Minibinder variants against a Polaribacter Rieske domain-containing protein

The target was a Rieske domain-containing protein from Polaribacter, or possibly one domain of it. Its site combined a largely hydrophobic N-terminal helix with a patch of strands and loops bearing nonpolar and acidic side chains. All structures and binding effects described here were computed, and none was measured.

Target sequence: MIKKILVFWFLVMSFSCSDNTQINDCFTGINIFEILNLRLPAYQNLNIDGLSVTATINGRNIHIIRNNASNFIAFDLECPERNCNKPLKLNLPKIICECHNIEYNYLEGGRPINQEGCSMLMYSVSLKGNEALEIRN

Starting binder, 90 residues: KKILIILLKIVIKIYKIVMKKFFKRIKRIKKNIKKVEKELKKNKGKNNKQLKQQLAVLKEILESAIKKMLRVQKKFSKIIYEIIILIIEQ

Predicted starting complex, target first:
């Protein structure tokens, strides 16, 4: 009985391995909630897989990439590390903080590649219907 | 023992469903890559920078999707193996 309970518990924990939203302690006081209309000309790239746009939302510059119709990724263009006034350089798929020469992985939660440090500020993105893109943190 | 065999069948069924979703997504990404490669071939002249960047992004998305699929496959294989060991030891 105890072994059967342990297998069930292990199985449940393995299926709960879904990472959705992470708090980024390196960015404070940023509150974003916006709905983008994908019919607008400014956002037409978000209707094509692999294309992207930069939007200004509540004074933040946010880059939004369409992976597919069900999956979008959005991140802040502020360098996650201190002492940098330059926005992140977008040599997509490479994303670089030029102040510190740090490359980031937007497909793995905005983590710096091959080093420790602050991650990019990632935003939660969801498509409501076919034309309303909700972006928030 | 009978409960463990039922659990194994359920886990295998879930595994098949999850892997089918991954294969469908990967197939769609590969299709989009082929479309962009065809467009790039047609436009050997100017204005290829955006298409080249789009292709590079799509290839990175494909690689990430394959890596995630392999991680999930490894997790399921480990769970299935553990259940089988428990069935045999019973």
């Amino acid at each position: 009985m105890i072994k059967k309970i342990l297998v069930f518990w292990f199985l449940v924990m393995s299926f709960s391995c879904s990472d959705n939203t992470q708090i980024n302690d390196c960015f404070t006081g940023i509150n974003i909630f916006e709905i983008l209309n994908l019919r607008l000309p400014a956002y037409q790239n978000l209707n094509i897989d692999g294309l992207s746009v930069t939007a200004t939302i509540n004074g933040r510059n946010i880059h939004i990439i369409r992976n597919n119709a069900s999956n979008f990724i959005a991140f802040d263009l502020e360098c996650p590390e201190r002492n940098c006034n330059k926005p992140l350089k977008l040599n997509l798929p490479k994303i670089i903080c030029e102040c510190h020469n740090i490359e980031y992985n937007y497909l793995e939660g905005g983590r710096p590649i091959n080093q420790e440090g602050c991650s990019m500020l990632m935003y939660s993105v969801s498509l409501k219907g076919n034309e309303a893109l909700e972006i928030r943190n | 023992k009978k409960i463990l065999i039922i659990l194994l069948k359920i886990v295998i069924k879930i595994y098949k469903i999850v892997m089918k979703k991954f294969f469908k997504r990967i197939k769609r990404i590969k299709k989009n890559i082929k479309k962009v490669e065809k467009e790039l071939k047609k436009n050997k002249g100017k204005n290829n920078k955006q298409l080249k960047q789009q292709l590079a992004v799509l290839k990175e998305i494909l690689e990430s999707a394959i890596k995630k699929m392999l991680r999930v496959q490894k997790k399921f294989s480990k769970i299935i193996y553990e259940i089988i060991i428990l069935i045999i030891e019973q």

The binder began with most of its contacts on helix 2, which crossed target D49, G50, L51, N67, L92, P93, L107 and E108 and reached the N-terminal helix. Each variant carried binder mutations made on the current lead, initially the starting design, and was compared with it for predicted binding.

Q53F/Q54H/L58K scored far below the starting design. Binder Q53 had rested on target L92, Q54 had hydrogen-bonded to the target D49 backbone, and L58 had covered target D49 and G50. The variant had no reliable pose, so the loss could not be traced to one mutation.

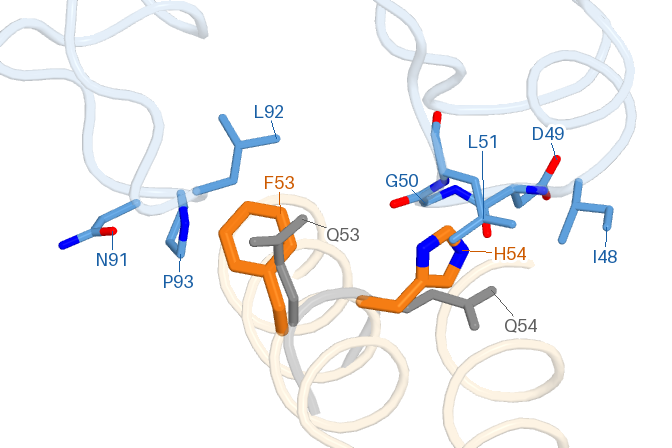
Q54H and Q53F laid onto the earlier pose near target D49, G50, L51 and L92, with old side chains gray, new ones orange and target residues blue. Dashes in these pictures mark polar contacts in a single prediction; the text counts only contacts that most of the models share.

E60A/I61M/I79Q scored level with the current lead. Binder A60 kept target P93 and M61 kept target N67, but both let go of target L107, while position 79 moved from target L11 and S14 to F15. A new salt bridge from binder R28 to target D49 may have offset the losses.

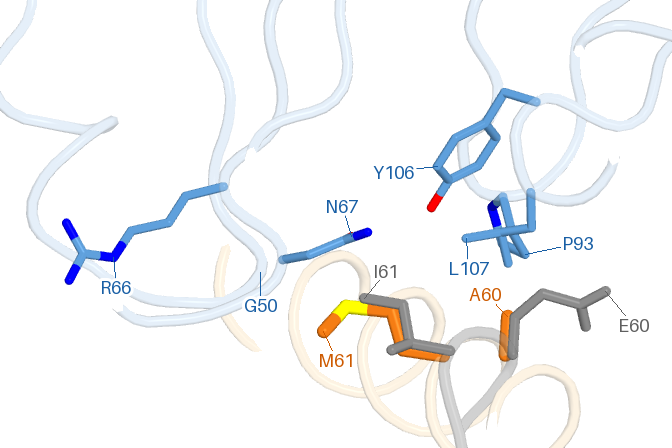
I61M and E60A near target N67, P93 and L107.

Q54H/E60A/K67R scored above the starting design and became the current lead. Binder H54 kept the glutamine's contacts, A60 touched only target P93, and R67 formed a salt bridge with target E108 that the lysine had not held. The pose shifted, and binder R28 paired with target D49, though close to the like-charged target R66. The new bridge to E108 and the removal of an acid from the same area plausibly helped, but neither was isolated.

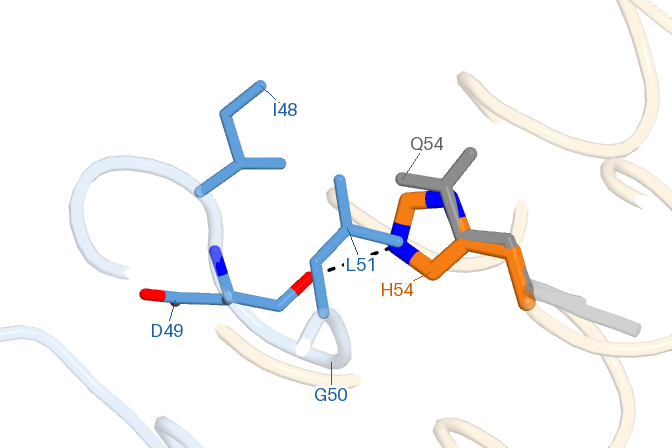
Q54H beside target D49, G50 and L51.

I3F/V18T/S64H made no appreciable difference. Binder positions 3 and 18 stayed off the target. H64 remained against target L107 and added a hydrogen bond to E108, but binder R71 lost its bridge to that glutamate, perhaps an even trade.

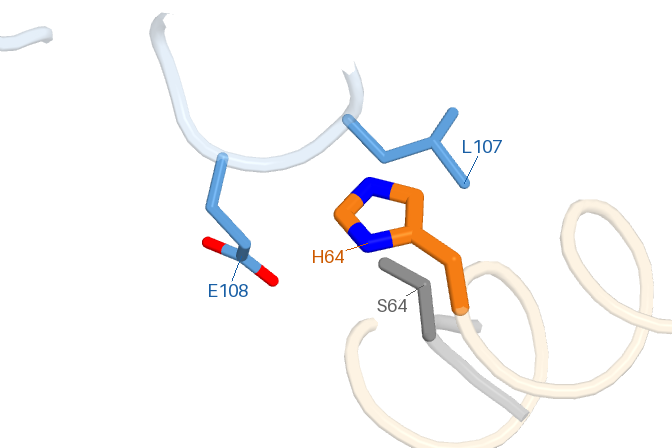
S64H beside target L107 and E108.

S64N/I79Q/E82V also scored about even with the current lead. Binder N64 lay against target L107 as serine had, and position 82 made no lasting contact. Q79 exchanged target F10 for L11, F15 and a hydrogen bond to S14, suggesting room for a polar group on this greasy helix.

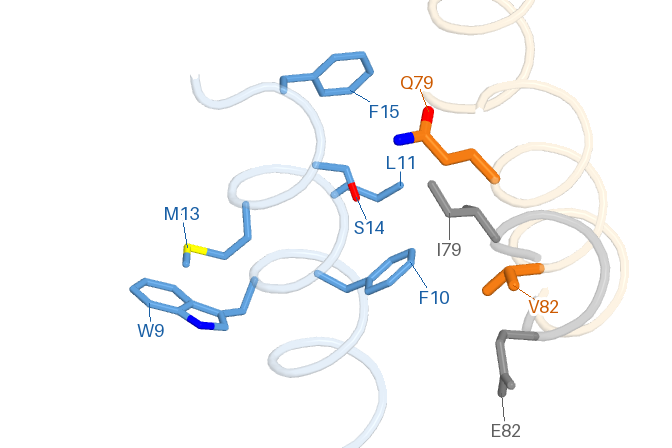
I79Q and E82V near target F10, L11, S14 and F15.

With L7R/I79M/Q90M, the result was essentially unchanged. Binder R7 reached target V7 and F10, whereas M79 left F10 and only grazed target S14. Binder position 90 remained out of contact.

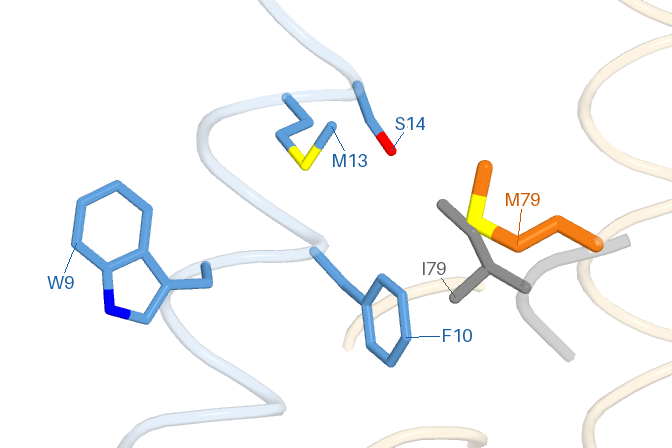
I79M near target F10 and S14.

I3V/F76L/I83M matched the current lead. Binder L76 and M83 gained contacts with target F15 and F8, respectively, and V3 made none. Extra hydrophobic contact with this helix brought no evident reward.

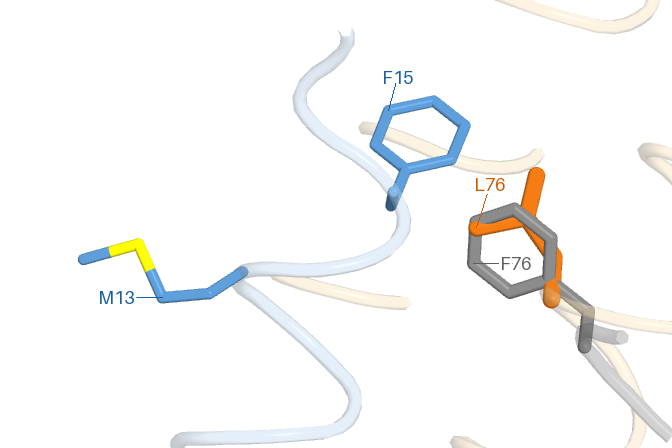
F76L near target M13 and F15.

L4M/V57W/F76V scored far below the current lead and had no dependable pose. Of the replaced binder residues, only V57 had held steady contacts, fitting against target G50, L92 and P93. Tryptophan may have been too bulky there, although the other mutations could have disturbed the binder's fold.

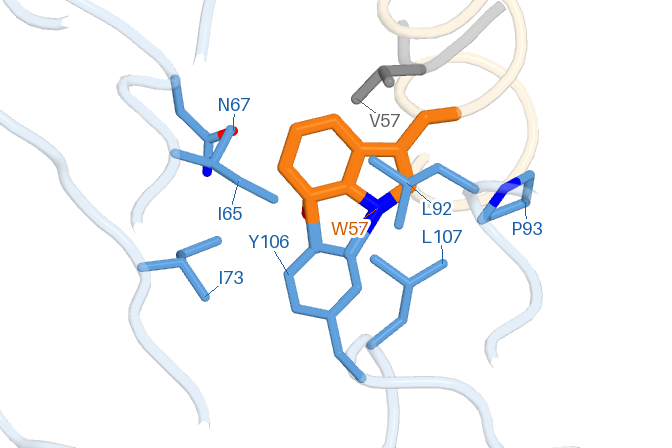
V57W among target I65, L92, P93 and Y106.

R28K/N32Q/I79Q came out level. Binder K28 lost the arginine's bridge to target D49, along with its uncomfortable proximity to target R66. Q32 kept the hydrogen bond to D49 and added side-chain contact, while Q79 again bonded to target S14.

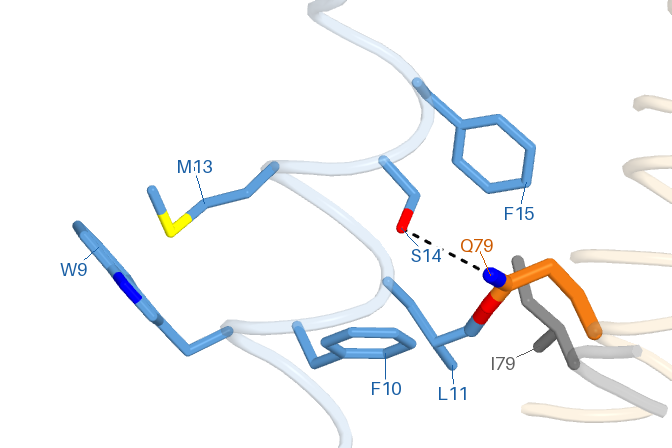
I79Q near target F10, L11 and S14.

R28Q/L58I/V72A scored below the current lead. Binder Q28 lost the bridge to target D49, I58 only brushed D49 and G50 where leucine had sat against them, and position 72 stayed off the target. Because K28 had lost the same bridge without penalty, the poorer fit at 58 was a reasonable suspect, though unproven.

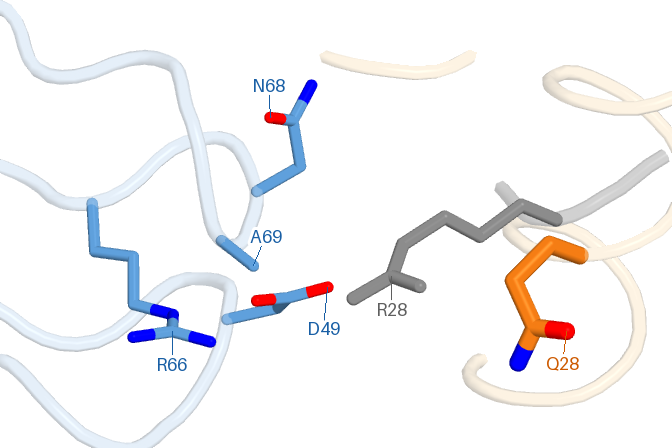
R28Q near target D49, R66 and A69.

For Q53Y/V57I/S64D, the outcome was far below the current lead, with no credible pose. The original binder residues had touched target L92, the G50/L92/P93 cluster and L107, respectively. An aromatic at 53 had now twice accompanied a large drop, but aspartate at 64 could also have been repelled by target E108.

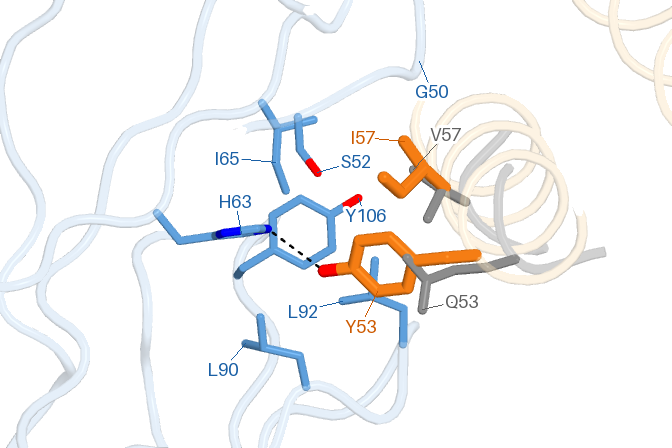
V57I and Q53Y near target G50, I65, L92 and Y106.

R28K/S64N/K75R scored on a par with the current lead. Binder K28 made only glancing contact with target D49, N64 preserved contact with target L107, and R75 found no partner. The R28 bridge again appeared dispensable.

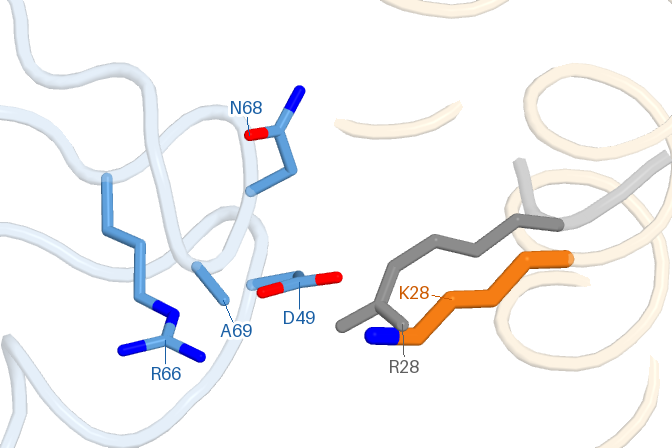
R28K near target D49 and R66.

I29R/N32Q/I61L scored above the current lead and took its place. Binder I29 had made no steady contact, but in a shifted pose R29 formed a salt bridge with target D49 and hydrogen-bonded to both the backbone and side chain of target N67. Q32 bonded to and lay against D49, and L61 kept contact with N67. Binder R28 moved clear of target R66, and A56 replaced V57 against target P93. Arginine's ability to donate several hydrogen bonds made it the likeliest contributor, though it was not tested alone.

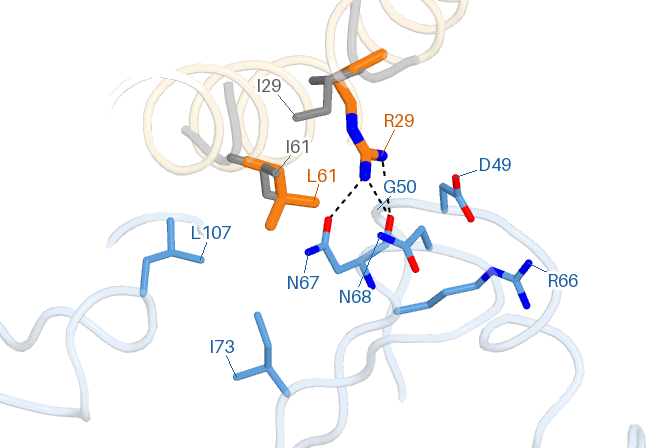
I61L and I29R near target D49, G50 and N67.

I3F/I10L/I79Q tied with the new lead. Binder F3 skimmed target K4 and V7, L10 made no contact, and Q79 traded nonpolar contact with target F10 and L11 for a hydrogen bond to S14.

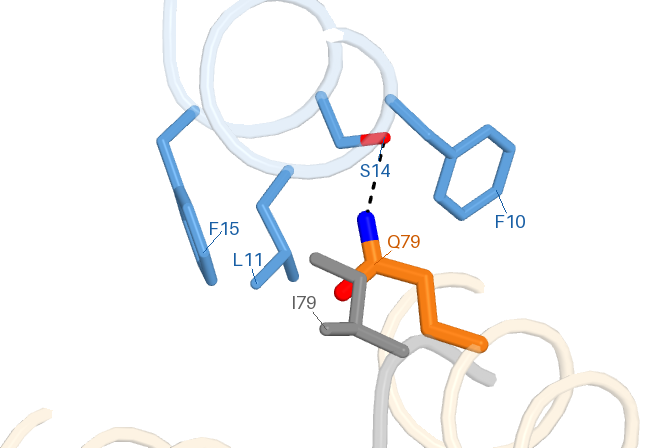
I79Q near target F10, L11 and S14.

R29I/H54Q/L61I, which restored the starting residues at those positions, scored far below the current lead. Binder I29 lost the polar links to target D49 and N67, Q32 came away from D49, and A56 left target P93. Q54 made the same contacts as histidine, and I61 regained target L107, so the loss of the polar network was the most visible explanation.

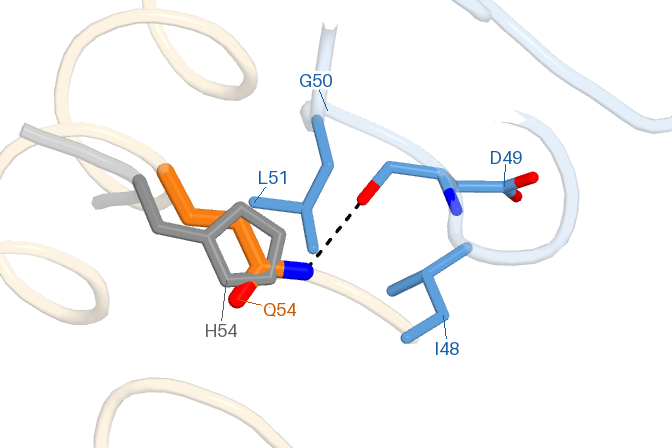
H54Q beside target D49, G50 and L51.

I3F/S64N/I79Q scored neither above nor below the current lead to any real extent. Binder F3 met target K4, N64 stayed on target L107, and Q79 kept target F10 while exchanging L11 for a hydrogen bond to S14.

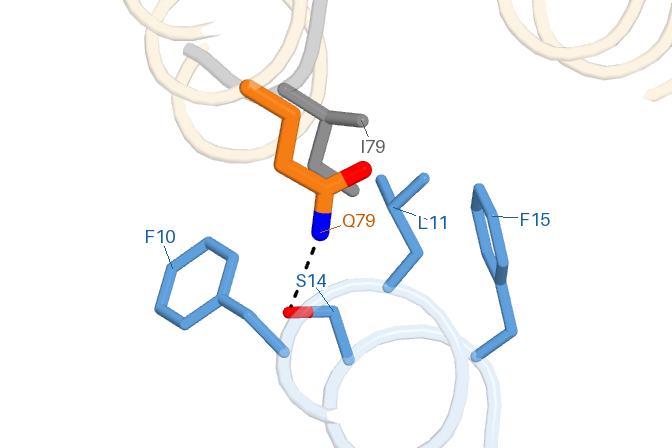
I79Q near target F10, S14 and F15.

V57L/S64N/I83Y finished level as well. Binder L57 kept target G50 and reached I65 and Y106 instead of L92, while some contact with target D49 and P93 was lost elsewhere. N64 held target L107, and Y83 lost the isoleucine's faint contact with target V7. Position 57 could evidently accept a somewhat larger side chain.

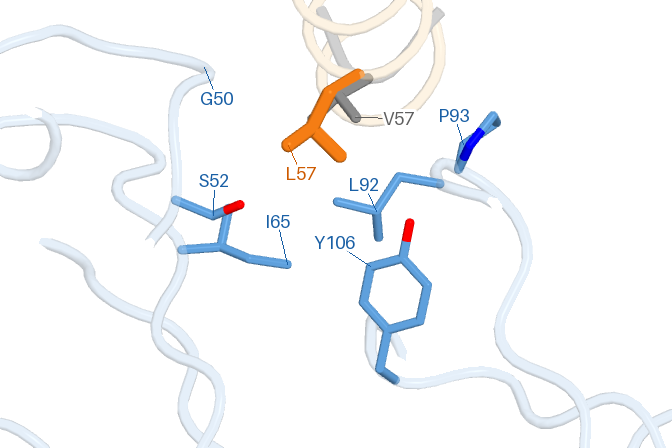
V57L among target G50, I65, L92 and Y106.

R29I/L61I/S64N scored below the current lead. Binder I29 again gave up target D49 and N67, while I61 and N64 kept their partners and A56 left target P93. As S64N had repeatedly been tolerated, the reversions at 29 and 61 were the probable cause. The drop was smaller than when H54Q accompanied them, hinting at a benefit from histidine that its contacts did not explain.

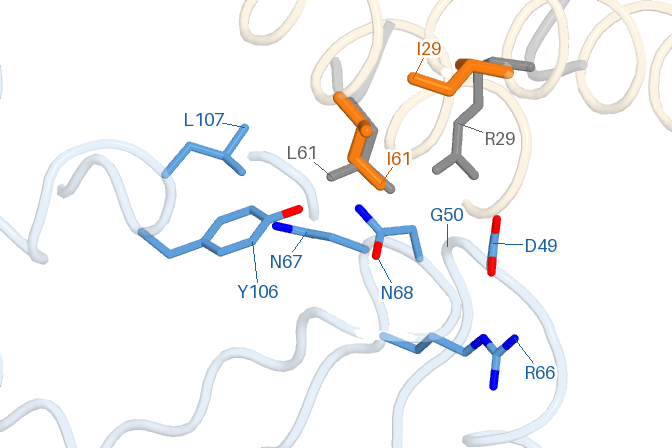
L61I and R29I near target D49, N67 and L107.

A56L/V57D/F76G scored far below the current lead and yielded no trustworthy pose. Binder A56 had touched target P93, V57 target G50 and L92, and F76 target F15. Crowding at 56, a charge in nonpolar surroundings at 57 or a helix-weakening glycine at 76 could each have been responsible.

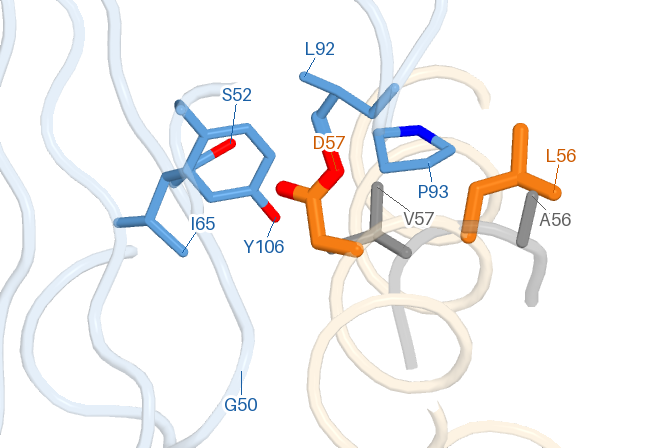
V57D and A56L near target G50, L92 and P93.

The best design overall was the starting binder with I29R/N32Q/Q54H/E60A/I61L/K67R. It scored above the start, and its interface was predicted with confidence.

Final sequence: KKILIILLKIVIKIYKIVMKKFFKRIKRRKKQIKKVEKELKKNKGKNNKQLKQHLAVLKALLESAIRKMLRVQKKFSKIIYEIIILIIEQ

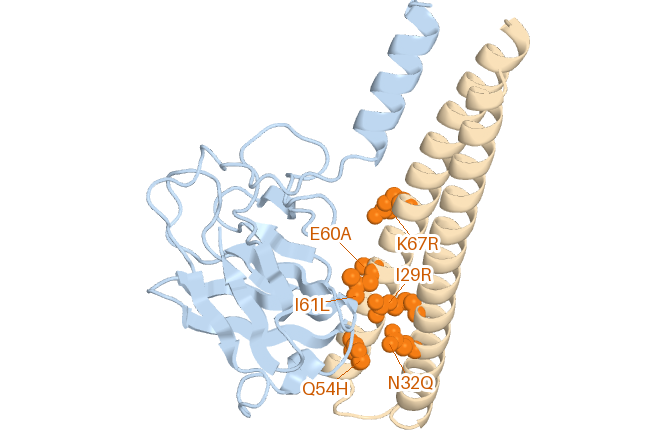
The final complex, with the target pale blue, the binder pale orange and side chains that differ from the start as orange spheres.

Taken together, the predictions favored hydrogen-bond donors and positive charge around the target's acidic residues. Binder R29, Q32 and H54 surrounded target D49, with R29 also holding target N67, and binder R67 and R71 paired with target E108. Between these anchors, they favored compact nonpolar side chains: alanine at binder 56 and 60 against target P93, valine or leucine at 57 over target G50, and leucine at 58 and 61 against target D49 and N67. Binder 64 accepted serine, asparagine or histidine, while changes facing the target's N-terminal helix, notably at 79, brought no gain.

The predictions argued against returning binder 29 and 61 to isoleucine. They also cautioned against aromatics at 53, leucine at 56, tryptophan, isoleucine or aspartate at 57, lysine or isoleucine at 58, and aspartate at 64, although each of these appeared only alongside other mutations.